The target is a DUF4258 domain-containing protein from Chromatium okenii, or possibly one domain of it. Its binding site combines hydrophobic side chains on several strands with neighbouring helix and loop residues, including the end of the chain.

Target sequence: MDDMNTEIESVLQNPQLVRLSRSDKSVRLFYRFYAQTIVGSKWLCVVVKYTDIDAFIITAYLTDKPKAGEELWLIK

The starting binder is a nanobody (VHH): QVQLVESGGALVQPGGSLRLSCAASGFTFINQFIHWYRQAPGKEREWVAGMNTNSGQASYEDSVKGRFTISRDDARNTVYLQMNSLKPEDTAVYYCNVYMTRNYWGQGTQVTVSS

Computed backbone of the complex, before any changes:
Amino acid sequence: MDDMNTEIESVLQNPQLVRLSRSDKSVRLFYRFYAQTIVGSKWLCVVVKYTDIDAFIITAYLTDKPKAGEELWLIK
Amino acid sequence: QVQLVESGGALVQPGGSLRLSCAASGFTFINQFIHWYRQAPGKEREWVAGMNTNSGQASYEDSVKGRFTISRDDARNTVYLQMNSLKPEDTAVYYCNVYMTRNYWGQGTQVTVSS
Repeated sequence: MDDMNTEIESVLQNPQLVRLSRSDKSVRLFYRFYAQTIVGSKWLCVVVKYTDIDAFIITAYLTDKPKAGEELWLIK
Repeated sequence: QVQLVESGGALVQPGGSLRLSCAASGFTFINQFIHWYRQAPGKEREWVAGMNTNSGQASYEDSVKGRFTISRDDARNTVYLQMNSLKPEDTAVYYCNVYMTRNYWGQGTQVTVSS
């Protein structure tokens, strides 16, 4: 099984877009776009739960479109 | 508790330069996004620049690209905004910002560009 952990770390270190989850303001959605995945062009979303002192990865998945939410980071 | 304190605002002539500082405390510097915003009288607060503290990557509003540079000093837990080629339209109160479990703002520092 290939480098999903490597890609997750890349998204967390250099996200192109970070939005707040609309259902839980302590949850951040980190995104990077990948043109050539095994299922085509996709965004990799890494979902991270934050407190003021700690953070945990909840899940990661590929998607066609980032979810709506307040933006914490956008590369322009 | 998260605290942000801006400094460095002053009165300068057009074409001048200033360096703003944002001293941060009370949070882990890694994996944060630190932003500069500004607000001119009678206008809404607008985003100016931001930094991913994990990678050092910076992003800028189009009107300040090439003139403003965001940087950091990790030892002092401080983010800087170097403002060059200042114009009258840069006149504003400048705020730094971080989101932890909510938005935190500094008190702001006044920049005035006038001939």

Numbering is sequential along each chain, not an antibody scheme, and CDR1 to CDR3 are the nanobody's variable loops. All structures and binding effects described here are computed rather than measured.

## Candidate 1

Problem: Binder Tyr99, in CDR3, rests against target Leu20 and Leu72, hydrogen-bonds to the Lys25 backbone, and bonds to Arg28 through its own backbone. What does Tyr99Leu do?

Solution: It is predicted to be strongly deleterious, and no reliable binding arrangement emerges. Leucine is hydrophobic but may lack the necessary reach and polarity.

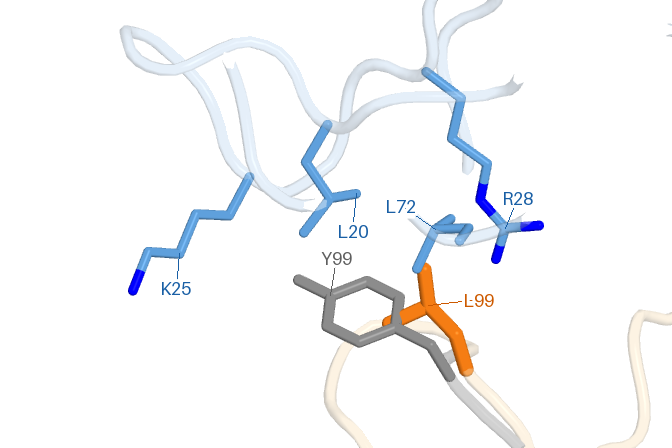
Tyr99Leu is overlaid on the earlier pose, with the old side chain gray, the new one orange, and target Leu20, Lys25, Arg28 and Leu72 blue. The close-ups each come from a single predicted structure, whose polar contacts are dashed; the discussion ignores those that don't recur across predictions.

## Candidate 2

Problem: Tyr99Phe keeps the ring that meets target Leu20 and Leu72 and removes the hydroxyl. How does it compare?

Solution: It scores below the working design, with its placement uncertain. Losing the hydrogen bond to the target's Lys25 backbone is a plausible cost.

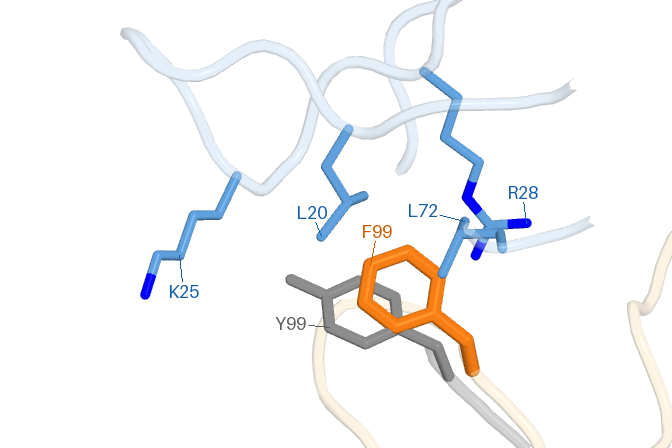
Tyr99Phe is overlaid on the earlier pose beside target Leu20, Lys25, Arg28 and Leu72.

## Candidate 3

Problem: Binder Met51, in CDR2, only grazes target Trp73. What follows from the more polar Met51Gln?

Solution: The swap is predicted to be neutral and is not kept. Glutamine is equally peripheral, which may explain the tolerance. Elsewhere, binder Phe33 now meets target Leu72 and binder Asn103 hydrogen-bonds to target Glu70, without evident benefit.

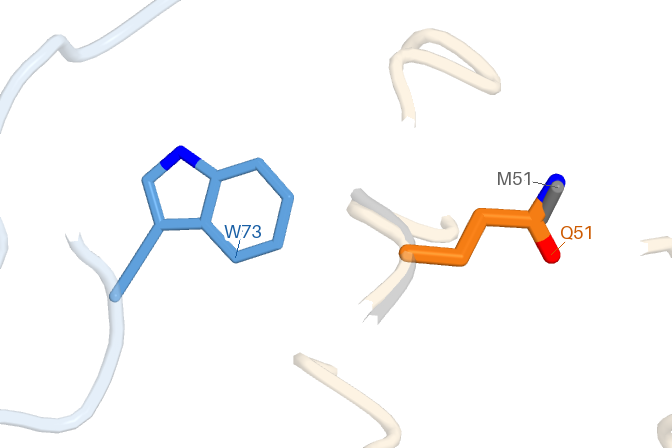
Met51Gln appears beside target Trp73.

## Candidate 4

Problem: Tyr99Asn puts a short amide where the ring meets target Leu20 and Leu72. What is the effect?

Solution: The predicted effect is negative, and the new contacts are uncertain. Asparagine, like phenylalanine, costs less than leucine, suggesting that polarity and a flat ring each supply part of what tyrosine offers.

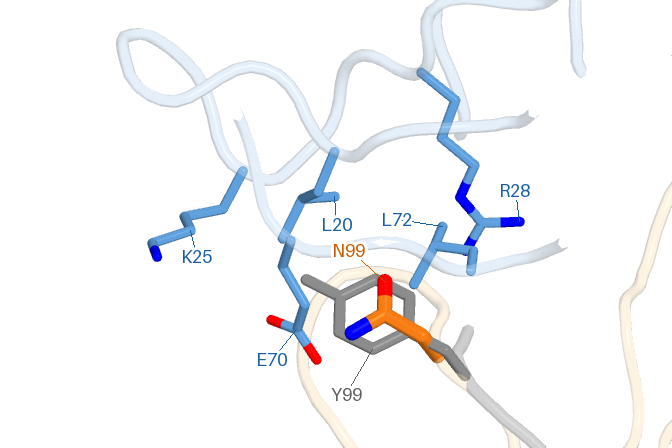
Tyr99Asn is shown with target Leu20, Lys25, Arg28, Glu70 and Leu72.

## Candidate 5

Problem: Binder Asn54, in CDR2, brushes the target's helical Leu12 and Gln13. How does Asn54Gly fare?

Solution: It scores level with the working design, which stays unchanged. Glycine makes no lasting target contact, so the asparagine's light touch probably contributes little.

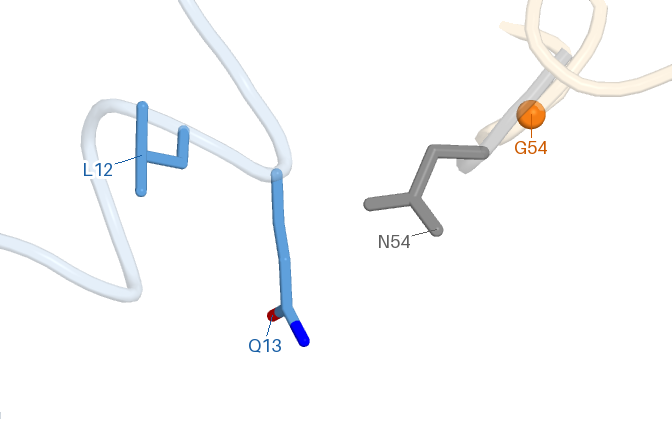
Asn54Gly appears near target Leu12 and Gln13.

## Candidate 6

Problem: Binder Phe33, in CDR1, nestles among target Pro15, Val18, Phe30 and Trp73, while binder Tyr99 covers target Leu20 and Leu72. What does Phe33Gly/Tyr99Asn do?

Solution: The pair is predicted to impair binding severely and cannot be placed reliably. It does worse than Tyr99Asn alone, suggesting a further cost from uncovering the hydrophobic patch beneath Phe33.

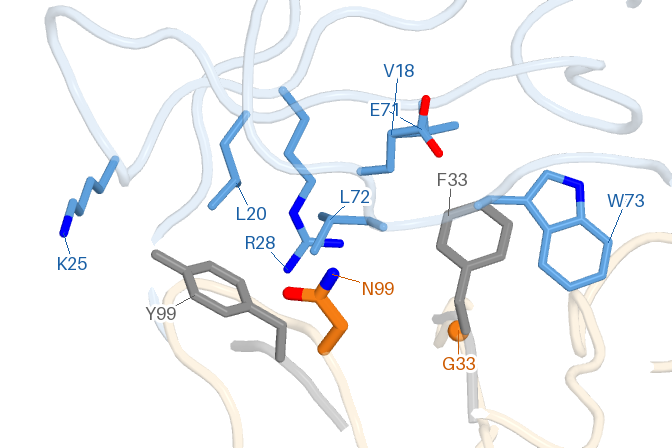
Phe33Gly/Tyr99Asn is overlaid on the earlier pose near target Val18, Leu20, Leu72 and Trp73.

## Candidate 7

Problem: Phe33Met/Met51Phe replaces the ring on the target's Pro15, Val18, Phe30 and Trp73 patch and adds one where methionine grazes Trp73. How does this exchange fare?

Solution: It underperforms in silico, leaving no dependable contacts to inspect. Flexible methionine may cover the patch less well than a ring, but neither swap is tested alone.

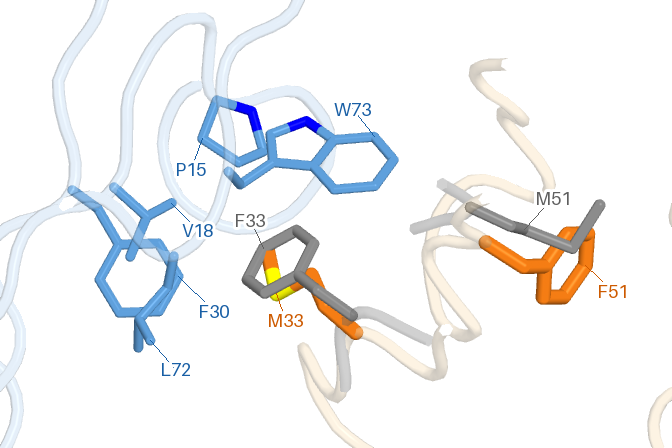
Phe33Met/Met51Phe is drawn with target Pro15, Val18, Phe30, Leu72 and Trp73.

## Candidate 8

Problem: Binder Gln57, in CDR2, lies against target Trp73 and Ile75, and binder Tyr99 against target Leu20 and Leu72. What is expected of Gln57Phe/Tyr99Met?

Solution: The predicted effect is strongly negative, with no settled orientation. Given the other swaps at position 99, losing tyrosine could account for this, so the role of Gln57Phe remains unknown.

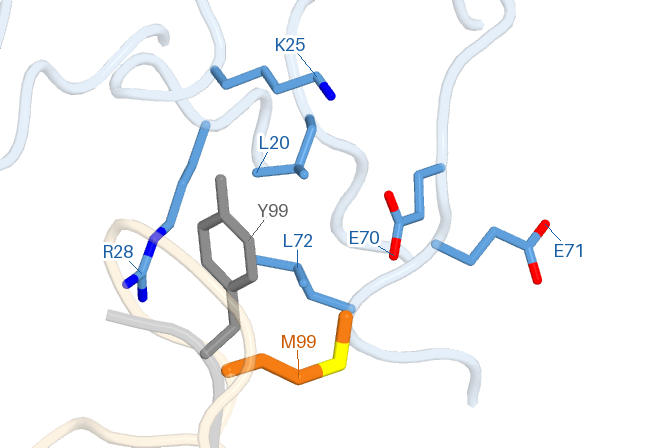
Tyr99Met is overlaid on the earlier pose near target Leu20, Lys25, Arg28 and Leu72.

## Candidate 9

Problem: Binder Ser59, in CDR2, touches target Trp73 and hydrogen-bonds to the backbone of Leu74 and Lys76. What happens with Ser59Gly?

Solution: The swap is predicted to be deleterious, and the complex is poorly defined. Glycine has no hydroxyl and adds flexibility, either of which could loosen the hold on the target's tail.

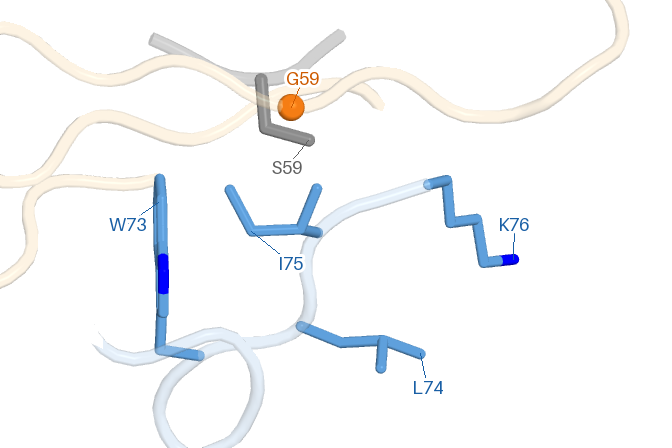
Ser59Gly is shown beside target Trp73, Leu74, Ile75 and Lys76.

## Candidate 10

Problem: Binder Ala58, in CDR2, skims target Trp73. Binder Met100, in CDR3, leans on target Asp52 and hydrogen-bonds to Arg28 through its own backbone. How does Ala58Thr/Met100Leu compare?

Solution: It is predicted to improve binding and becomes the working design. Thr58 lightly touches target Ile75 as well as Trp73, while Leu100 keeps the Arg28 bond and loses the Asp52 contact. These small changes do not clearly explain the gain, and neither swap can be credited alone.

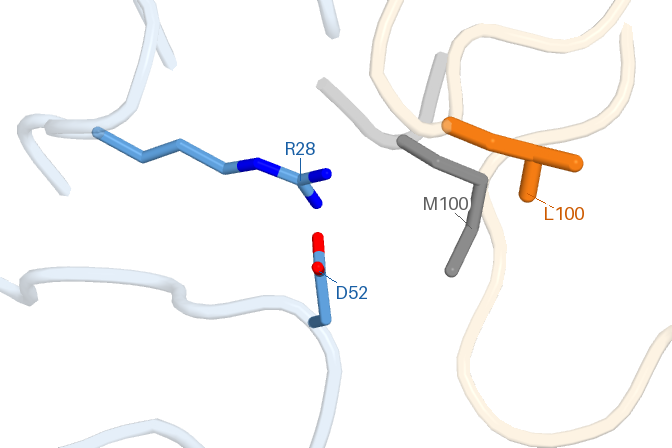
Met100Leu appears with target Arg28 and Asp52.

## Candidate 11

Problem: Binder Tyr99 still contacts target Leu20, Leu72 and the Lys25 backbone, and the backbone of binder Leu100 bonds to target Arg28. What does Tyr99Arg/Leu100Tyr do?

Solution: It scores far below the working design and has no trustworthy fit. A positive charge probably suits neither the target's leucines nor nearby Arg28, though the added bulk at position 100 may contribute.

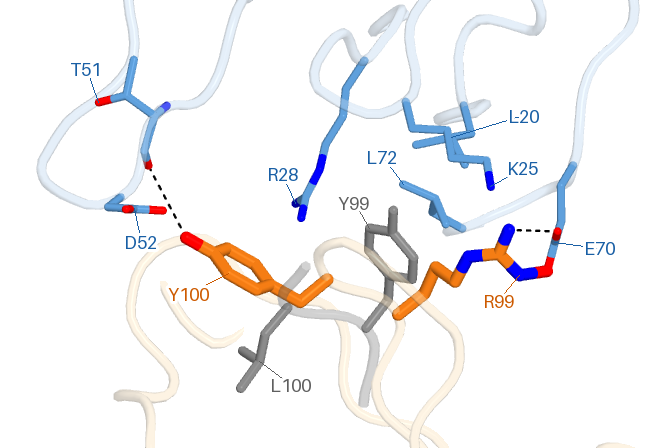
Tyr99Arg/Leu100Tyr is drawn near target Leu20, Lys25, Arg28, Asp52 and Leu72.

## Candidate 12

Problem: Binder Ile34, in CDR1, makes no consistent target contact. What is the effect of Ile34Met?

Solution: It is predicted to be highly deleterious, and the binding arrangement is unresolved. Direct contacts offer no explanation. Isoleucine may brace its binder neighbours, Phe33 and His35, which both touch target Trp73.

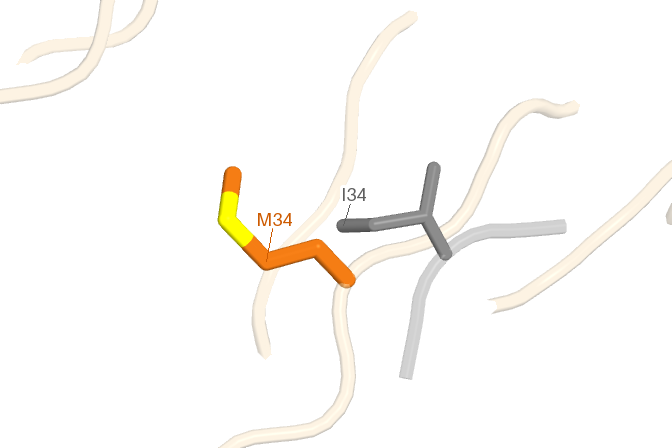
Ile34Met is shown with no target residue close enough to draw.

## Candidate 13

Problem: Binder Phe29, also in CDR1, makes no consistent target contact either. What is the effect of Phe29Ile?

Solution: It outperforms the working design by a wide margin in silico and is carried forward. Ile29 still has no regular contact with the target, but binder Gln57 gains a hydrogen bond to the backbone of target Pro15. The benefit is probably indirect, perhaps through repacking that shifts the binder's loops.

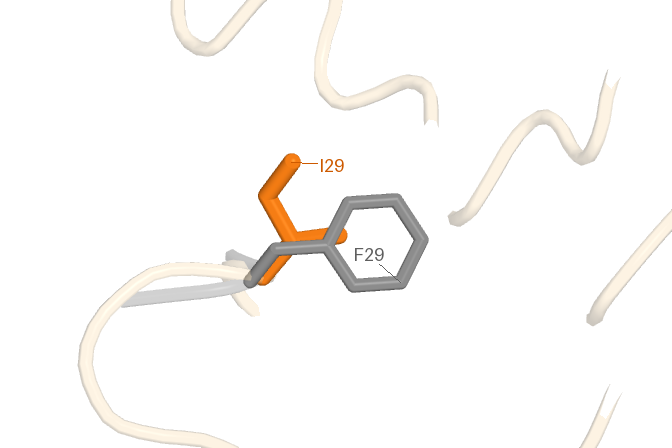
Phe29Ile appears with no target residue within drawing range.

## Candidate 14

Problem: Phe33Tyr/Tyr99Phe adds a hydroxyl to the ring on target Pro15, Val18, Phe30 and Trp73, and removes one from the ring on Leu20 and Leu72. How does it fare?

Solution: The predicted effect is sharply negative, with no convincing placement. Tyr99Phe is already unfavorable in the starting design, and burying a hydroxyl in the hydrophobic patch may add a penalty. Their shares cannot be separated here.

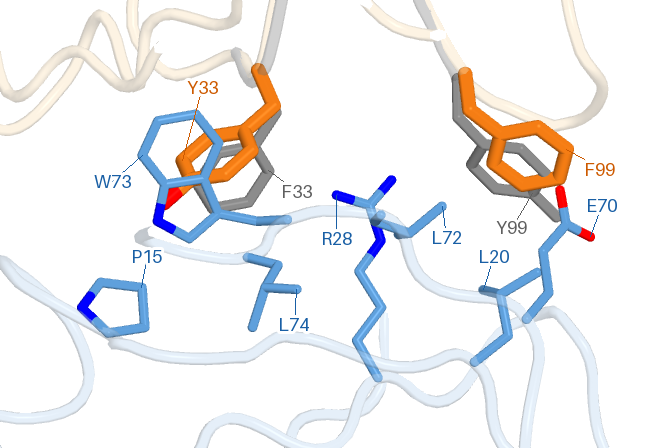
Phe33Tyr/Tyr99Phe is overlaid on the earlier pose near target Pro15, Leu20, Leu72 and Trp73.

## Candidate 15

Problem: Binder Asn52 and Ser55, in CDR2, both hydrogen-bond to the backbone of target Gln13. Asn52 also touches target Trp73, and Ser55 bonds to target Asn14. What follows from Asn52Pro/Ser55Thr?

Solution: The pair greatly underperforms in silico, and its contacts cannot be assigned. Proline removes the side-chain amide and constrains the backbone, while threonine's methyl could crowd the loop. Either might disrupt this polar network.

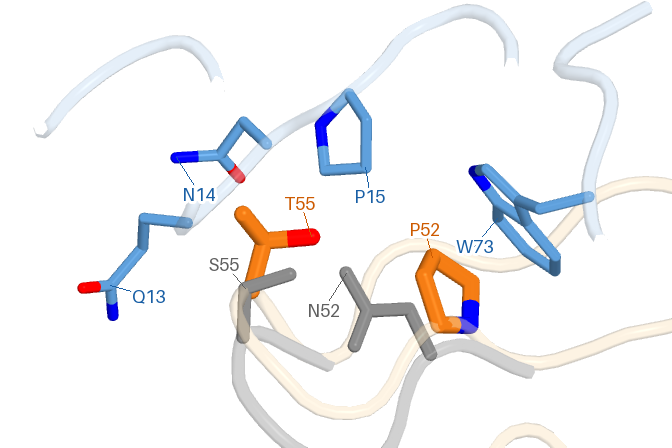
Asn52Pro/Ser55Thr is overlaid on the earlier pose beside target Gln13, Asn14, Pro15 and Trp73.

## Candidate 16

Problem: Binder Gly50, in CDR2, is just within reach of target Trp73. What does Gly50Arg do?

Solution: It is predicted to impair binding greatly, and no clear complex emerges. A long, charged side chain probably finds no room where Trp73 meets the binder.

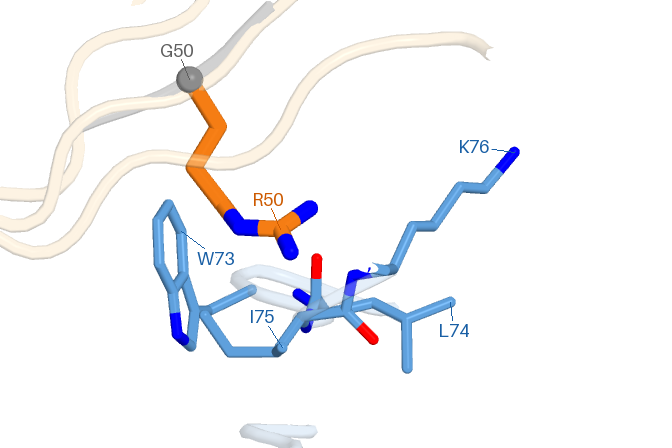
Gly50Arg is overlaid on the earlier pose beside target Trp73, Leu74, Ile75 and Lys76.

## What this target wants

The best design of the series carries Phe29Ile/Ala58Thr/Met100Leu: QVQLVESGGALVQPGGSLRLSCAASGFTIINQFIHWYRQAPGKEREWVAGMNTNSGQTSYEDSVKGRFTISRDDARNTVYLQMNSLKPEDTAVYYCNVYLTRNYWGQGTQVTVSS

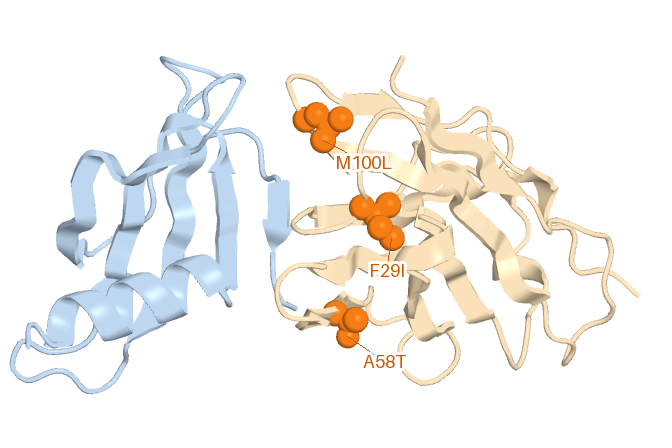
The final complex shows the target in pale blue and the binder in pale orange, with side chains that differ from the start as orange spheres.

This design scores far above the start in silico, and its interface is predicted with moderate confidence. Target Trp73 is central, surrounded by binder Phe33, His35, Asn52, Gln57 and Ser59.

The predictions favor two aromatic anchors on the binder: Phe33 on the hydrophobic patch, and Tyr99 over target Leu20 and Leu72. Tyrosine outranks every replacement tried, although its bond to target Lys25 is absent from the final model. They also favor polar CDR2 residues that bond to the target's backbone: Asn52 and Ser55 to Gln13, Gln57 to Pro15, and Ser59 to Leu74 and Lys76. Of these, only Ser59 is tested alone.

Elsewhere in the binder, the predictions favor isoleucine at 29 and 34, and Thr58 together with Leu100, whose backbone holds target Arg28. Positions 51 and 54 tolerate glutamine and glycine respectively. The computed results argue against replacing either aromatic anchor, stripping CDR2 of its hydrogen-bonding side chains, or putting a bulky, charged residue at position 50.